How can a binder grip a patch where oily side chains lie among charged groups and backbone atoms that need hydrogen-bond partners? That is the problem posed by this site on an RNA-binding S4 domain-containing protein from Aphanocapsa feldmannii. The binder is a nanobody with three loops, CDR1 to CDR3, numbered sequentially along its chain. All structures and binding effects here are computed, and none is measured.

Target: MADRIKLDSFLKAMNVVESGGIAKQLIGTGVVRVNGLVETRRGRKLVAGDQVEIRGTALEVPFLPLP

Starting nanobody: QVQLQQSGGGLVQAGGSLRLSCAASGRTFRPIAMGWFRQAPGKEREFVGGIYWKIGFITYADSVRGRFTISRDDAKATVYLQMNSLKPEDTAVYYCATVARDLVSRRIESNPIWGQGTQVTVSS

Structure prediction before any mutation:
């Protein structure tokens, strides 16, 4: 099992938000989904293959799939 | 277009060390994430470790934690895998890979970019 990235850190890493504070606000408002379910916890830990959706944009947590 | 160039593999005794390099070149190169994978004969390719570039978050597979270290050189657009305390079971072809955002589709996973692979052989 690898270390897991937190949801707020993931949004920052993917350039969806400029800061962790903005990520916290967006996550708390219920506009972020993880694997189809609303997630309001900024510290939600993600694993490779998780699907993060925000404002209709879908993001997969990368640890790259093999062809 | 981004390309990944790997180097640093080879043959080493058990207990030894090797350092792998993965250098990126191309247009606007600021990767989102870079990872290391390995594939032993007859086995599926497995994740070894990776880094989220912007925030510096690094993660490792449990099988290598404490023995392998990822680092980077932003000026050279290069990520490194320092492999210490090598074991025969670490023998594999090691691949680096990067994830880039597709500006057209707005999806991250549209076309992963892989390095050419480098053989690491650990003898007992």
């Amino acid at each position: 099992m690898a270390d897991r990235i937190k949801l707020d850190s993931f949004l920052k890493a993917m350039n969806v938000v400029e800061s962790g504070g903005i990520a916290k606000q967006l996550i708390g408002t219920g506009v972020v989904r993880v694997n189809g379910l609303v997630e309001t916890r900024r510290g939600r830990k993600l694993v490779a293959g998780d699907q993060v959706e925000i404002r209709g944009t879908a993001l997969e947590v990368p640890f790259l799939p093999l062809p | 277009q981004v390309q990944l160039q790997q180097s640093g593999g080879g043959l080493v005794q058990a207990g030894g060390s090797l350092r792998l390099s993965c250098a990126a070149s191309g247009r606007t190169f600021r990767p989102i994430a870079m990872g290391w994978f390995r594939q032993a004969p007859g086995k599926e390719r497995e994740f070894v470790g990776g880094i989220y570039w912007k925030i510096g978050f690094i993660t490792y597979a449990d099988s290598v934690r404490g023995r392998f270290t990822i680092s980077r050189d932003d000026a050279k657009a290069t990520v490194y895998l320092q492999m210490n305390s090598l074991k025969p079971e670490d023998t594999a072809v090691y691949y680096c890979a990067t994830v880039a955002r597709d500006l057209v589709s707005r999806r991250i996973e549209s076309n992963p970019i892989w390095g050419q692979g480098t053989q690491v052989t650990v003898s007992s």

The site joins a target helix carrying F10, A13 and M14, a strand carrying L59 and E60, and loops around D3 and F63. Each variant is built on the current lead and compared with it.

## Variant 1

Could K54H, in CDR2, weaken the interaction with the target?

Result: Yes, it is predicted to weaken it. The binder's K54 hydrogen-bonds to target N15, whereas the histidine variant cannot be placed on the target with confidence. Histidine is shorter and usually uncharged, so it may fail to replace that bond. K54 stays.

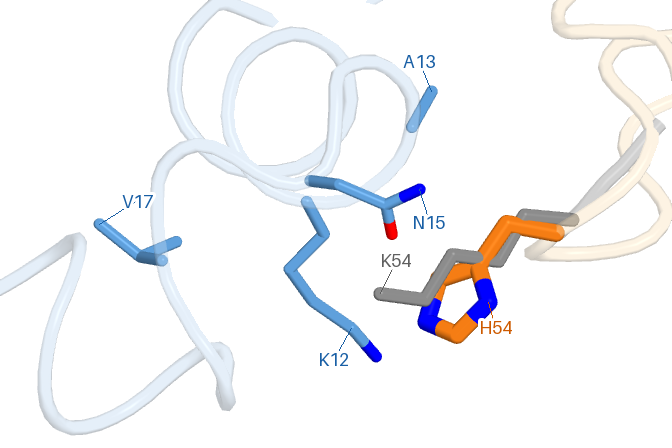
K54H with target K12, A13, N15 and V17; close-ups show old side chains in gray, new ones in orange and target residues in blue. Here and below, any dashes link polar atoms that lie close in one sampled model; only those that persist from model to model count as bonds in the text.

## Variant 2

Categorise I32P in CDR1 with V104T in CDR3: affinity-enhancing, affinity-reducing or affinity-neutral?

Result: Affinity-enhancing, by prediction. Proline keeps isoleucine's contact with target M14, and neither residue at 104 engages the target consistently. Binder Y52 gains M14, while some contacts with target M1 and D3 disappear. Proline may stiffen CDR1 helpfully, but the swaps cannot be credited separately. Both enter the current lead.

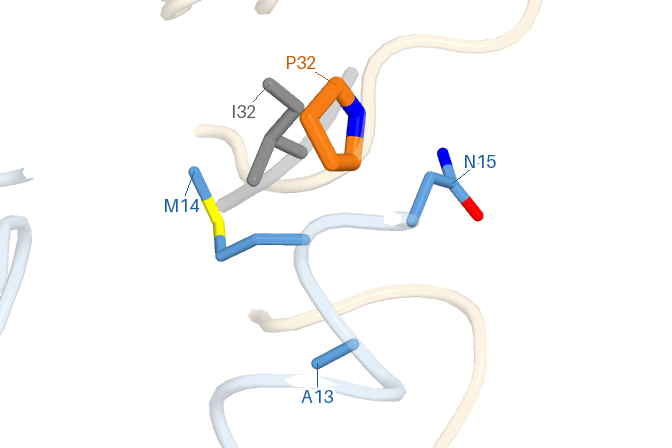
I32P with target A13, M14 and N15.

## Variant 3

Is the L103I variant, altered in CDR3, affinity-enhancing, affinity-reducing or neutral toward the target?

Result: Neutral in the model. Leucine only grazes target M14, and isoleucine makes no lasting contact, so there seems little to lose. L103 is kept.

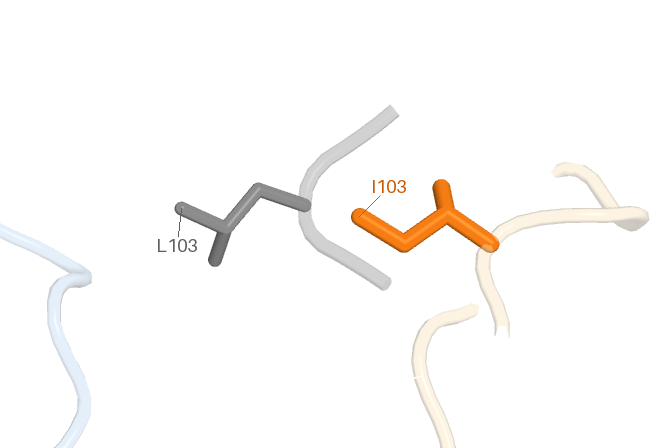
L103I, with the old binder laid onto the new pose and no target residue close enough to draw.

## Variant 4

Would M34Y, in CDR1, make a stronger or a weaker candidate for binding?

Result: Stronger, the prediction suggests. Both side chains merely brush target F63, although binder F57 regains contact with target D3. The bulkier ring may help shape the nanobody's loops, but its own contacts do not explain the gain. Y34 is carried forward.

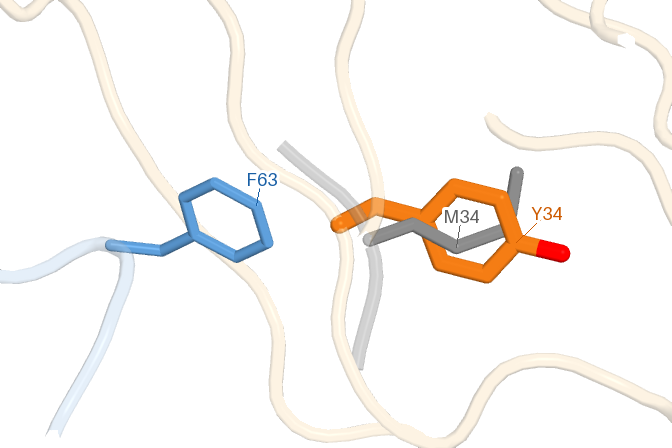
M34Y with target F63.

## Variant 5

Do the CDR3 swaps A100P, L103Y and P112L together impair binding?

Result: No, predicted binding improves. None of the old residues holds the target steadily, and neither does P100. Y103, however, lies against target M14 and L59 and hydrogen-bonds to the E60 backbone, while L112 meets target F63. Binder Y52 adds target L64, and binder V99 shifts from P62 to M14.

Covering more nonpolar surface plausibly helps, though no single swap is isolated. All three join the current lead.

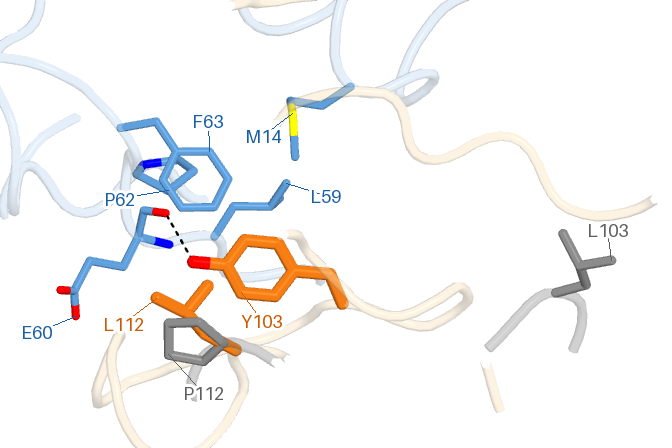
L103Y and P112L with target M14, L59, E60, P62 and F63, the old binder laid onto the new pose.

## Variant 6

Say we engineered N111R into CDR3. Gain, loss or no real change in binding?

Result: No real change is expected. Neither residue makes a persistent target contact, so the added charge apparently finds no partner. N111 remains.

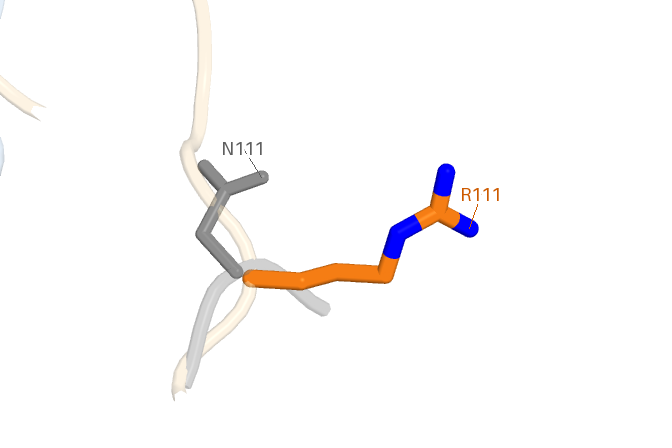
N111R, with no target residue near enough to draw.

## Variant 7

Could G35I, in CDR1, weaken the interaction?

Result: Yes, and the predicted loss is large. Glycine scarcely touches target F63, while isoleucine presses against it, and binder Y52 and T59 now meet it too. However, binder F37 loses F63, and Y52 loses both target L64 and its hydrogen bond to the P62 backbone. The branched side chain probably takes up room that F63 needs, disturbing the surrounding fit. G35 stays.

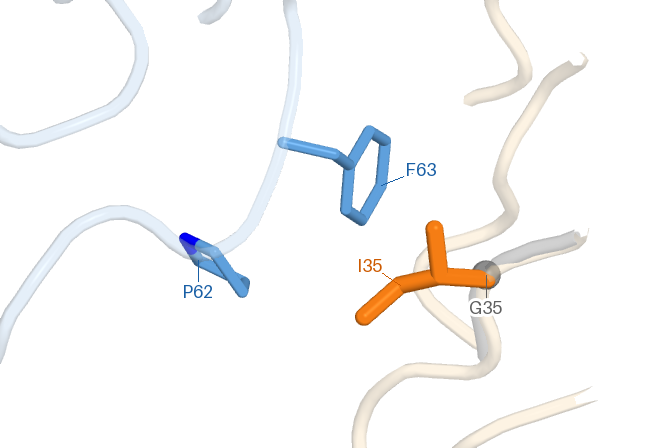
G35I with target P62 and F63.

## Variant 8

Categorise Y34R in CDR1 with T98P and R107I in CDR3: affinity-enhancing, affinity-reducing or affinity-neutral?

Result: Strongly affinity-reducing, as computed. Binder Y34 and T98 lightly touch target F63, and R107 skims target E60; after the swaps, no reliable binding arrangement emerges. A charge near the oily F63, a proline-distorted backbone or the loss of a positive charge near E60 could each contribute. None is adopted.

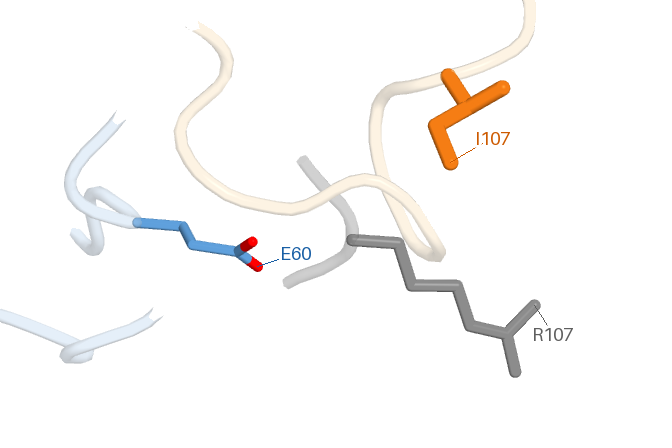
R107I with target E60, the variant laid onto the earlier design's pose.

## Variant 9

Classify the I108F variant, altered in CDR3: affinity-enhancing, affinity-reducing or neutral?

Result: Neutral, according to the prediction. Binder I108 rests against target E60 and hydrogen-bonds to it through its own backbone. Phenylalanine contacts target Q51 instead, and the exchange appears to be an even one. I108 is retained.

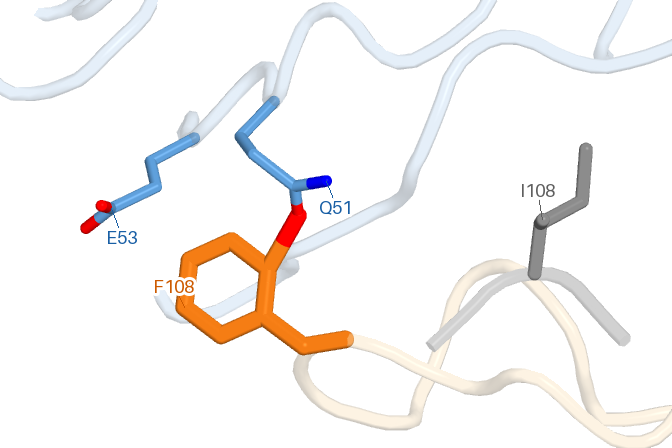
I108F with target Q51 and E53, the old binder laid onto the new pose.

## Variant 10

Would F57I, in CDR2, give a stronger or a weaker candidate?

Result: Weaker, the model suggests. The binder's ring spans target D3, R4, I5 and L64, whereas isoleucine reaches only I5. Binder T59 also trades its hydrogen bond with D3 for one with the F63 backbone. A broad, flat side chain seems to bridge these target loops better than a compact one. F57 stays.

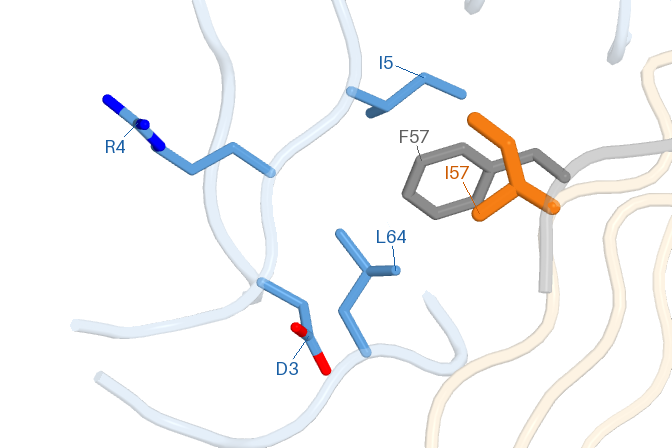
F57I with target D3, R4, I5 and L64.

## Variant 11

Does T59S, in CDR2, impair binding?

Result: No, it improves modelled binding. Threonine hydrogen-bonds to target D3 and contacts D3, L64 and P65. Serine still touches D3 but bonds to the F63 backbone, and the backbone of binder Y60 gains a bond to D3. Binder V99 loses target M14. Dropping the methyl group may let this segment settle into better hydrogen-bond geometry. S59 enters the current lead.

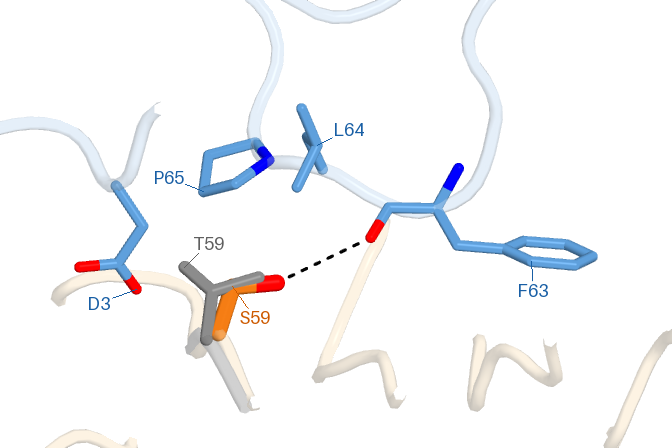
T59S with target D3, F63, L64 and P65.

## Variant 12

Say we engineered W53L into CDR2 and S110G into CDR3. Gain, loss or no real change?

Result: A predicted gain. Neither position has a stable target contact before or after, so contacts leave the improvement unexplained. An effect on loop shape is possible, from either swap or both. The pair is carried forward.

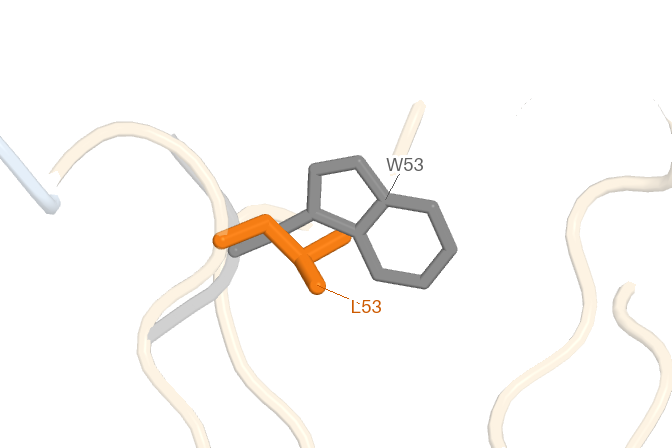
W53L, with no target residue within drawing range.

## Variant 13

Could Y52L and S59T in CDR2, combined with A97G in CDR3, weaken the interaction?

Result: Yes, predicted binding falls sharply. Binder Y52 contacts target I5, F10, A13, M14, P62 and L64 and hydrogen-bonds to the P62 backbone; leucine keeps only A13. T59 returns to its earlier contacts, giving up the F63 backbone bond, and binder Y60 loses its bond to D3. A97G loosens contact with target F63.

Losing tyrosine is a likely cause, but S59T also undoes a favorable swap, and the effects cannot be separated. The current lead is unchanged.

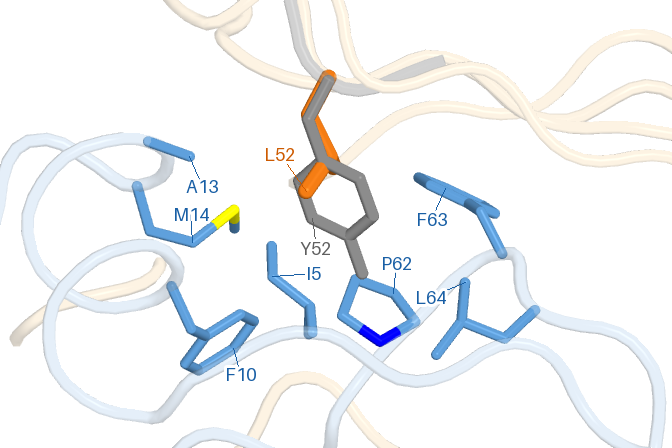
Y52L with target I5, F10, A13, M14, P62, F63 and L64.

## Variant 14

Categorise I58G, in CDR2: affinity-enhancing, affinity-reducing or affinity-neutral?

Result: Affinity-neutral, by prediction. Either residue makes only glancing contact with target D3, suggesting that this side chain contributes little, despite sitting between two binder residues that matter. I58 is kept.

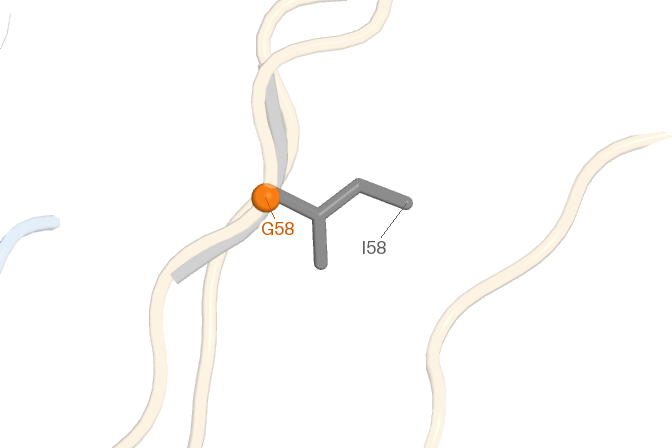
I58G, with no target residue close enough to show.

## Variant 15

Classify the variant with S59G in CDR2 and Y103L in CDR3: affinity-enhancing, affinity-reducing or neutral?

Result: Predicted to be markedly affinity-reducing. Glycine loses serine's bond to the target F63 backbone and only brushes D3. In the current lead, Y103 lies against target M14 and bonds to its backbone; leucine contacts M14 and L59 without that bond. Binder V99 regains M14.

Both swaps remove a hydroxyl, and the extra nonpolar contact apparently cannot compensate, though either swap could dominate. Neither is kept.

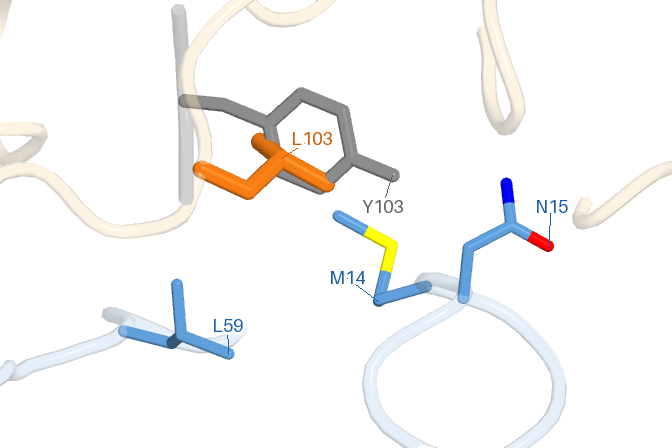
Y103L with target M14, N15 and L59.

## Variant 16

Would E109D, in CDR3, make a stronger or a weaker candidate?

Result: Neither; the two are predicted to be about equivalent. Both acids sit close to the negatively charged target E60, so shortening the side chain presumably leaves any repulsion in place. E109 remains.

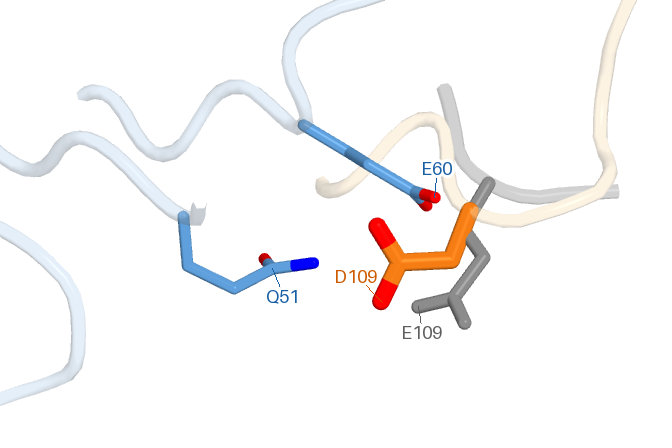
E109D with target Q51 and E60.

## The final design

Variant 12 is the best overall, with predicted binding far better than the start and a confidently modelled interface. It carries I32P, M34Y, W53L, T59S, A100P, L103Y, V104T, S110G and P112L.

Final nanobody: QVQLQQSGGGLVQAGGSLRLSCAASGRTFRPPAYGWFRQAPGKEREFVGGIYLKIGFISYADSVRGRFTISRDDAKATVYLQMNSLKPEDTAVYYCATVPRDYTSRRIEGNLIWGQGTQVTVSS

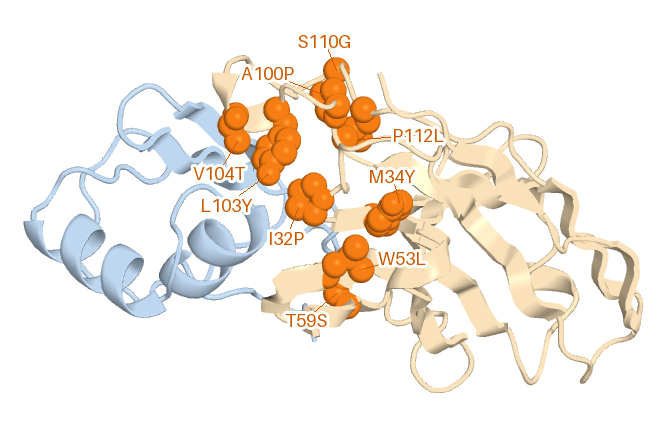
The whole final complex, with the target pale blue, the binder pale orange and side chains that differ from the start as orange spheres.

## What this target wants

The predictions favor aromatic coverage combined with hydrogen bonds to the target's backbone. Binder Y52 spans the target helix and the P62 loop, F57 bridges I5 and L64, and Y103 joins P32 against M14. Binder I55 adds nonpolar contact along the helix. Target F63 is surrounded by binder A33, F37, F47, A97, V99 and L112, with G35 apparently leaving it room.

Among the binder's polar positions, the models favor lysine at 54 for target N15 and a small hydroxyl, serine, at 59 for the F63 backbone. Binder Y60 and R65 hold target D3 through a backbone bond and a salt bridge. Tyrosine is preferred to methionine at binder position 34, perhaps indirectly, while positions 58, 108, 109 and 111 tolerate the swaps tried.

The predictions argue against bulk at binder position 35, histidine at 54 and isoleucine at 57. They also disfavor combinations that strip away the tyrosines at 34, 52 or 103, although those losses are never tested alone against a lead.